# Tuning a nanobody against a streptococcal DUF7832 protein

The target is a DUF7832 domain-containing protein from Streptococcus: MFKKLQSLFKKKSSVGEQSDTKIEESQVDFPIDRTDYFFDHALVFYCEENDIPSEKLSQSDMQEISKRAAFHLSIFVAWLGKHDFLNPQSDGFNLEDAQKLKNEKITGTDYLFKHLDEKLYLTDISDILLPFISDFYEDYMDFCYTVLVDDVAKTEFDWKIYHLVEDDINEMFSQYSALIR

The starting binder is a nanobody: QVQLVESGGGSVQAGGSLRLSCAASGSTIDLYAMAWFRQAPGKGREGVAVINWRTKYADAVKGRFTISQDNAKNTLYLQMNSLKPEDTAMYYCAAVSLPKAGYLDLRPEDFDYWGQGTQVTVSS

Computed backbone of the complex, before any changes:
Amino acid sequence: MFKKLQSLFKKKSSVGEQSDTKIEESQVDFPIDRTDYFFDHALVFYCEENDIPSEKLSQSDMQEISKRAAFHLSIFVAWLGKHDFLNPQSDGFNLEDAQKLKNEKITGTDYLFKHLDEKLYLTDISDILLPFISDFYEDYMDFCYTVLVDDVAKTEFDWKIYHLVEDDINEMFSQYSALIR
Amino acid sequence: QVQLVESGGGSVQAGGSLRLSCAASGSTIDLYAMAWFRQAPGKGREGVAVINWRTKYADAVKGRFTISQDNAKNTLYLQMNSLKPEDTAMYYCAAVSLPKAGYLDLRPEDFDYWGQGTQVTVSS
């Protein structure tokens, strides 16, 4: 997953030839990450946890599984909201709900599902992060797999968990924020 | 194996409302992604709405149509408001098991079970 995301960001610069053809909307719509990348893992953990075969999963079970698949991305979306890094010029921006997210009145999962179609794109993020977002997000995912390994794809977003890890995300960001003038 | 029977179609004036029902038997619809499709004469089937752990609507019906289900009655519904002549079509109920549906955006070829359809005609 990480290496796939890193490859997507590094390929961003290689699409210069397509600007001459003016055809590939996928270049600007490349996701940083997607909830569905984690859905199969979340499904397996959920079925094992509840001792239920996949053919017996209800729509309610699938909803819970999707929230678990979105855990790590929901934490990052909450961080973007808390620090005013959601892009106000994007189609996925909603001022009222961005304020609710910043004030912890809704979760990162709520915003991700309602406004971001369960994915995070470059266009959803403030332009000041774009020069380093690939490396920053890679550091975040390494943190998730080393520190949050018992949570990724296994539990849903919780503001308590967000607050336990916010300082770690801020420290990761600080490696890059000195580049912003 | 789930079997689906639509009802509630008919003729209405533009601006009117209809509520379609899809009665299911043989299995509980809670184990399926459920959908409404429609087909106008001479055209292919097009998606109208899908319900699984989330709902999706075709752009042409957003804000006017509402998909819902009642698991206790094993019935899928489509509430159609502010009907337009362009909504005239045969409406079909469809289902596919949740494991098979997965996280995909679902197209007509992804659905395994279909009803016989109910006609909706909207006059000017």

The site spans target helices bearing D36, F39 and Q59, and loops bearing S58 and E118. The nanobody meets it with all three binding loops, CDR1 to CDR3, with its W53 resting against target F39, M62, Q63 and S66.

All structures and outcomes here are computed predictions, not laboratory measurements. Numbering runs sequentially along each chain rather than by an antibody scheme, and every replacement is made in the binder, on the best design so far.

## Trial 1: N52G

What happens when N52G removes a side chain from CDR2?

Result: The replacement is predicted to be neutral, so the starting design stays. Asparagine and glycine both only graze target Q59. Binder W53 gains a backbone hydrogen bond to target Q63 and binder R54 a salt bridge with target D117, while binder Y103 leaves target F39. These changes may offset each other.

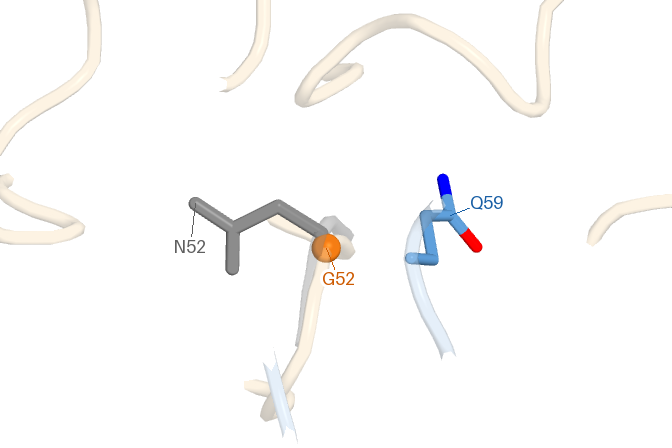
N52G beside target Q59, with the old side chain in gray, the new residue in orange and the target in blue. Dashes in these pictures mark polar contacts in a single prediction; only those that persist from model to model count as bonds in the text.

## Trial 2: L98D

How does a negative charge in CDR3, L98D, fare?

Result: It ranks worse than the starting design. Leucine lies against target S58, Q59 and M62, whereas the aspartate variant cannot be placed reliably. A short, charged side chain probably makes a poor partner for the nonpolar methionine.

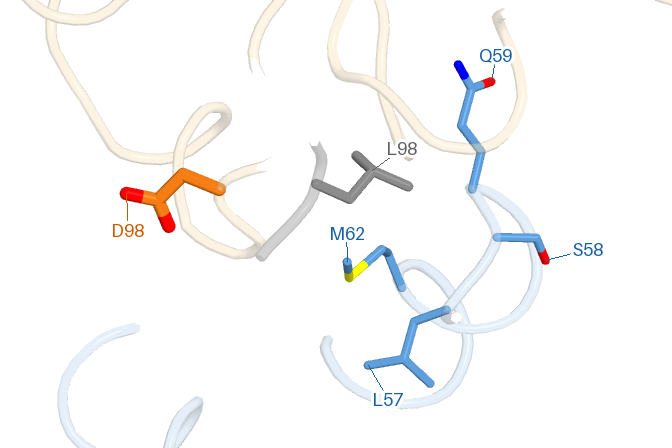
L98D with target L57, S58, Q59 and M62.

## Trial 3: Y103F

What follows when Y103F takes a hydroxyl group from CDR3?

Result: Binding is predicted to weaken greatly. Tyrosine contacts target D36 and F39 and hydrogen bonds to E118, but with phenylalanine no dependable binding arrangement emerges. A wholly nonpolar side chain may be ill suited to these acidic neighbors.

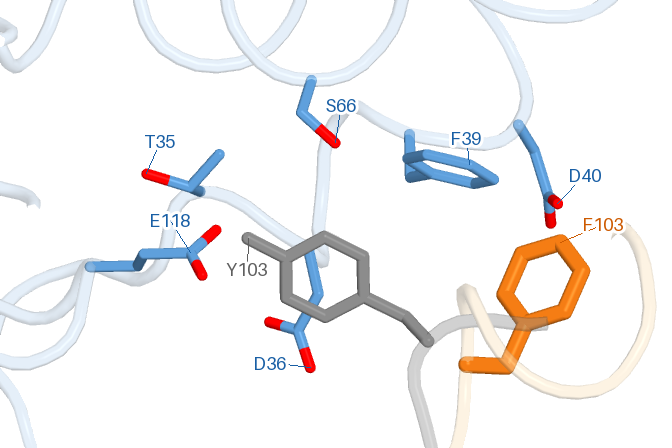
Y103F among target residues including D36, F39 and E118.

## Trial 4: L98F

What does an aromatic ring, L98F, do in place of leucine?

Result: It is expected to reduce affinity. Leucine's fit against target S58, Q59 and M62 gives way to an uncertain complex. Both residues are hydrophobic, which suggests that size and shape also matter here.

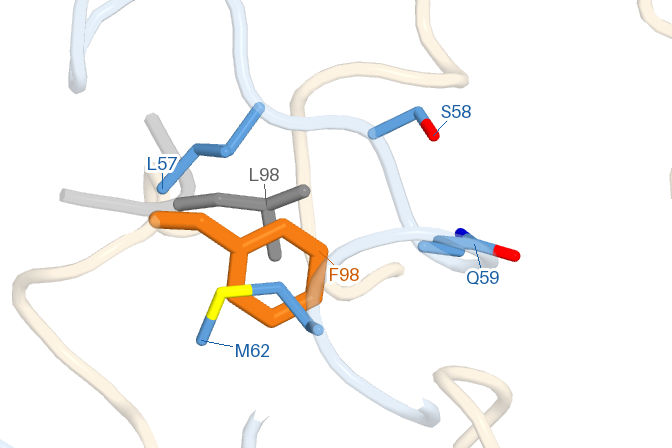
L98F beside target L57, S58, Q59 and M62.

## Trial 5: R54E

What if R54E reverses a charge in CDR2?

Result: This variant ranks far worse than the starting design. Arginine leans on target E118 and forms a salt bridge with it, while the glutamate variant has no trustworthy placement. An attraction has plausibly become a repulsion.

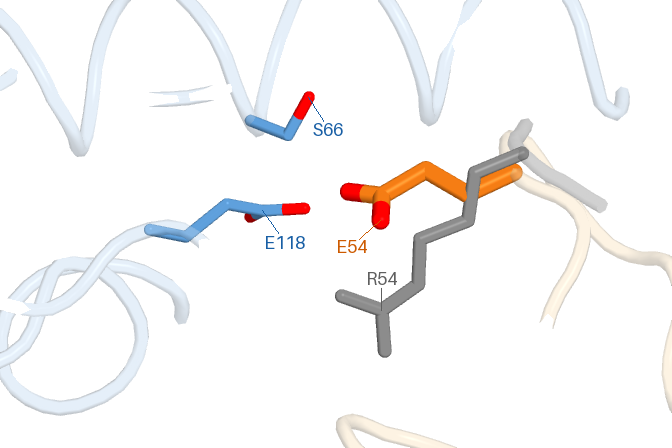
R54E with target S66 and E118.

## Trial 6: R54S

How does a small, uncharged residue, R54S, do at the same position?

Result: The replacement is predicted to be strongly deleterious, and the complex is poorly defined. Serine would not repel target E118, so losing arginine's reach and salt bridge may be enough to explain both outcomes here.

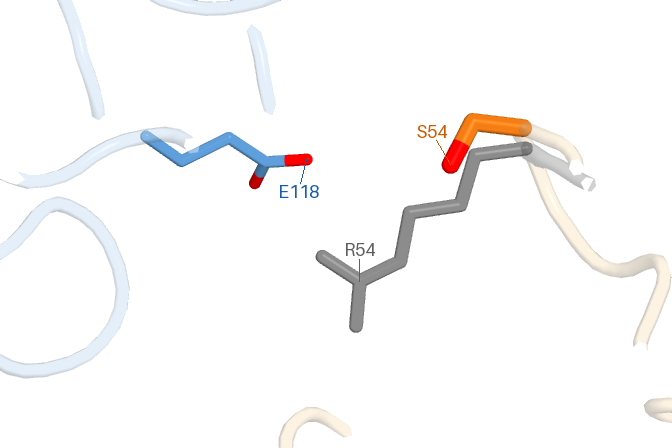
R54S near target E118.

## Trial 7: L98I

What comes of exchanging leucine for its isomer, L98I?

Result: The design ranks far worse. It yields no reliable structure to compare with leucine's contacts at target S58, Q59 and M62. Isoleucine branches closer to the backbone and may disturb that fit, though the contacts do not explain why it costs more than aspartate.

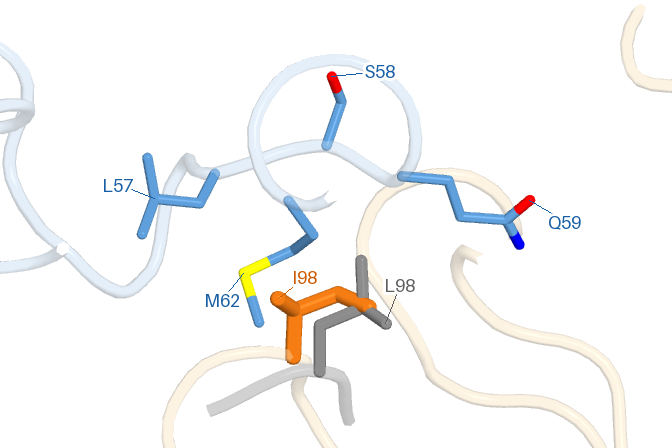
L98I alongside target L57, S58, Q59 and M62.

## Trial 8: Y32M

What happens when Y32M trades a CDR1 ring for a flexible chain?

Result: It is predicted to weaken binding. Methionine keeps tyrosine's backbone hydrogen bond to target Q59, and binder I29 adds another to the same residue. The contacts do not account for the decline.

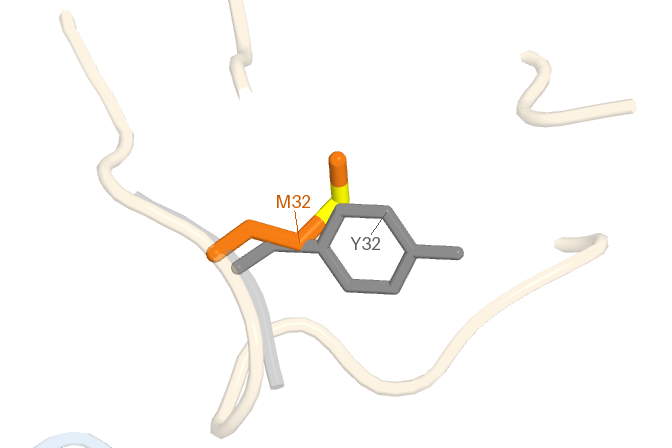
Y32M, with no target residue close enough to be drawn.

## Trial 9: L31I

How does moving a side-chain branch in CDR1, L31I, affect the design?

Result: Affinity is expected to fall sharply. Leucine rests against target K56, but with isoleucine the nanobody's placement is uncertain. Branching beside the backbone might distort a loop whose neighboring residues hydrogen bond to target Q59.

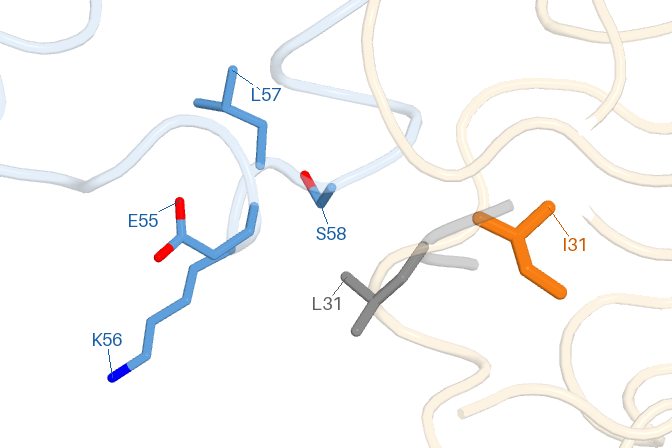
L31I with target E55, K56, L57 and S58.

## Trial 10: K56D

What does K56D do by making the binder's own K56, in CDR2, acidic?

Result: It ranks worse than the starting design. Lysine lightly brushes target D117, whereas aspartate makes no lasting target contact and the nanobody shifts. A positive charge probably suits this acidic target loop better.

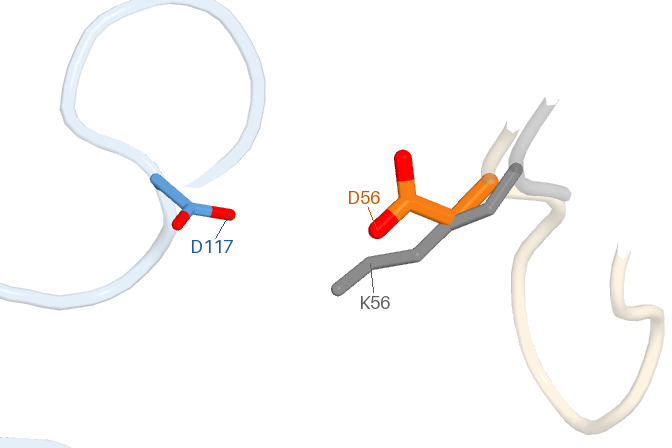
K56D near target D117.

## Trial 11: Y32L

How does a branched, nonpolar residue, Y32L, fare in CDR1?

Result: The replacement is predicted to be deleterious. Tyrosine's backbone hydrogen bond to target Q59 cannot be checked in the variant, whose complex is uncertain. Since leucine offers the same backbone, tyrosine's side chain may help shape the loop.

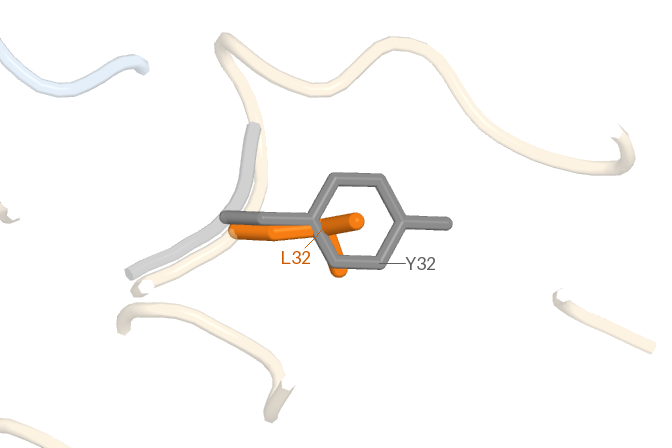
Y32L, with no target residue near enough to show.

## Trial 12: Y32W

What if Y32W supplies a larger aromatic side chain?

Result: The variant ranks far worse, leaving the starting design as the best so far. Where tyrosine bonds through its backbone to target Q59, tryptophan gives no convincing arrangement. Aromatic character alone seems insufficient, and the extra bulk may not fit.

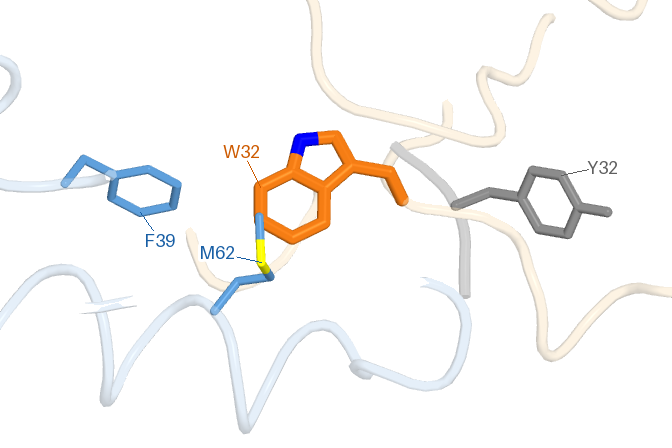
Y32W laid onto the earlier design's pose, with target F39 and M62.

## Trial 13: Y103R

What happens when Y103R puts a long, positive side chain in CDR3?

Result: It is predicted to strengthen binding greatly and becomes the best design so far. Tyrosine contacts target D36, F39 and E118, yet arginine only skims D36, and the nanobody repositions. Binder W53 gains a backbone hydrogen bond to target Q59 and a hydrogen bond to S66, while binder L104 gains a backbone hydrogen bond to target D36. Binder D30 and Q69 lose their hydrogen bonds to target Q59, and binder L31 leaves target K56.

The benefit may come from this new seating and from a positive charge near acidic residues. Together with Y103F, this suggests that a polar tip matters more than the particular bond to target E118.

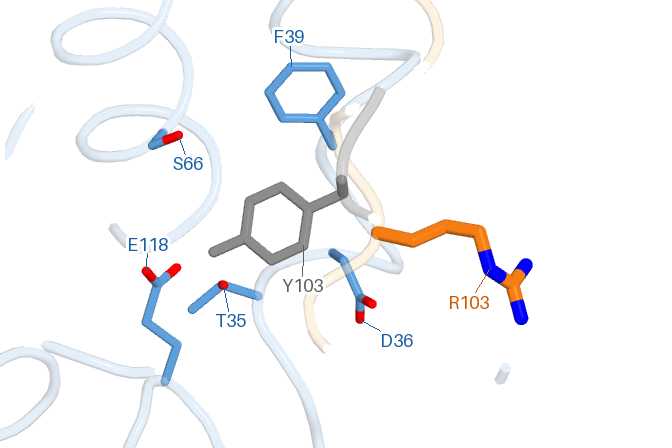
Y103R among target T35, D36, F39, S66 and E118.

## Trial 14: L104E

With Y103R carried forward, what does an acidic neighbor, L104E, do?

Result: It ranks far worse than the best design so far. Leucine nestles against target D36, E118 and K119, with a backbone hydrogen bond to D36. Glutamate instead forms a salt bridge with target R34 but sits near the like charge of D36.

The nanobody shifts, restoring the bonds from its D30 and Q69 to target Q59 and bringing its R103 against target F39. Binder W53 loses its backbone bond to target Q59, and binder D105 parts from target R34 and D117. Repulsion and lost packing probably outweigh the gains.

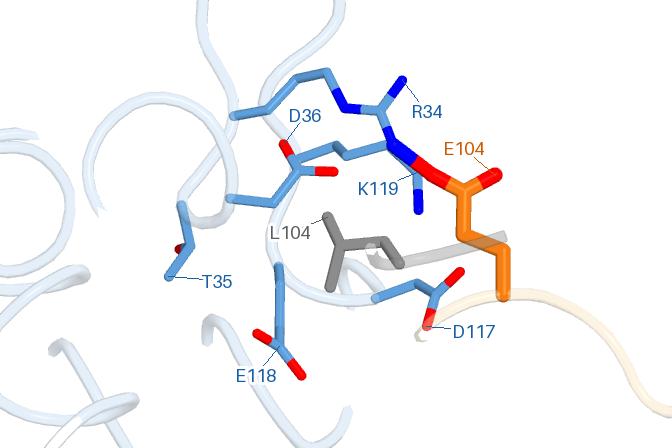
L104E with target residues including R34, D36, E118 and K119.

## Trial 15: Y32R

How does the Y103R design respond to an arginine in CDR1, Y32R?

Result: The replacement is expected to reduce affinity severely. Tyrosine makes its backbone bond to target Q59, while the variant's docking is unresolved. As with the other replacements here, the loop may depend on tyrosine's shape.

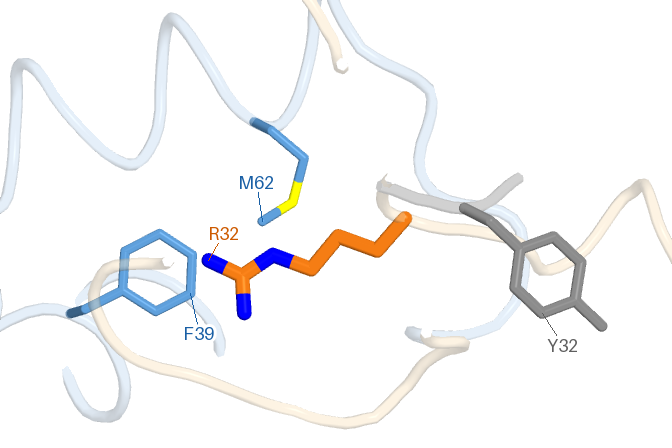
Y32R laid onto the earlier design's pose, with target F39 and M62.

## Trial 16: L104I

What does the isomer exchange L104I do in the Y103R design?

Result: It ranks better and is kept. Like leucine, isoleucine lies against target D36, E118 and K119 and hydrogen bonds through its backbone to D36, while binder D105 loses its salt bridge with target R34. Isoleucine might steady the loop, but the contacts do not explain the gain.

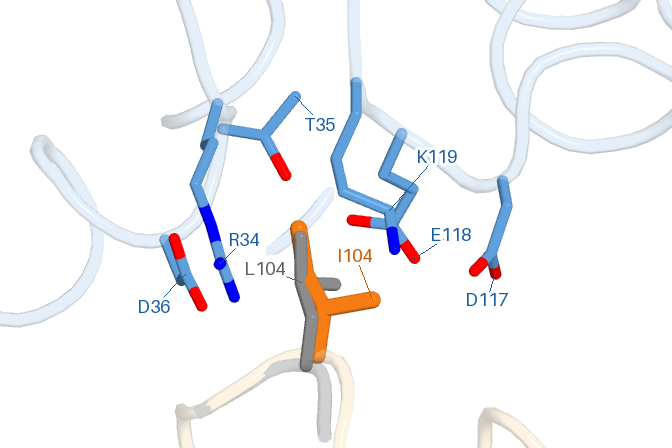
L104I with target residues including R34, D36, E118 and K119.

## What does this target want from a binder?

The best design overall carries Y103R and L104I and ranks far better than the start: QVQLVESGGGSVQAGGSLRLSCAASGSTIDLYAMAWFRQAPGKGREGVAVINWRTKYADAVKGRFTISQDNAKNTLYLQMNSLKPEDTAMYYCAAVSLPKAGRIDLRPEDFDYWGQGTQVTVSS

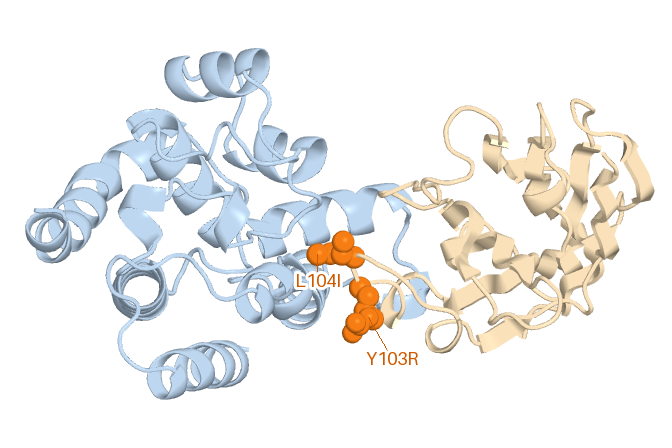
The final complex, with the target in pale blue, the binder in pale orange and the changed side chains as orange spheres.

In this confidently modelled interface, binder W53 covers target F39, M62 and Q63 and hydrogen bonds to Q59 and S66, while binder P99 meets target S54. Neither is tested by replacement. Among the tested binder positions, the predictions favor closely matched nonpolar shapes: leucine at 98 against target S58, Q59 and M62, isoleucine at 104 against target D36, E118 and K119, and, at least in the starting design, leucine at 31.

They also favor positive binder residues, with R54 pairing with target E118 and binder K56 with target D117. Arginine is preferred at binder position 103, even though it ends up near positively charged target R34. Tyrosine at binder position 32 outranks every alternative tried, although its bond to the target runs through the backbone.

The predictions argue against acidic residues at binder positions 54, 56, 98 and 104, serine at 54, and phenylalanine at 98 or 103. They also caution against treating leucine and isoleucine as interchangeable, since the exchange that helps at 104 is predicted to be very costly at 31 and 98.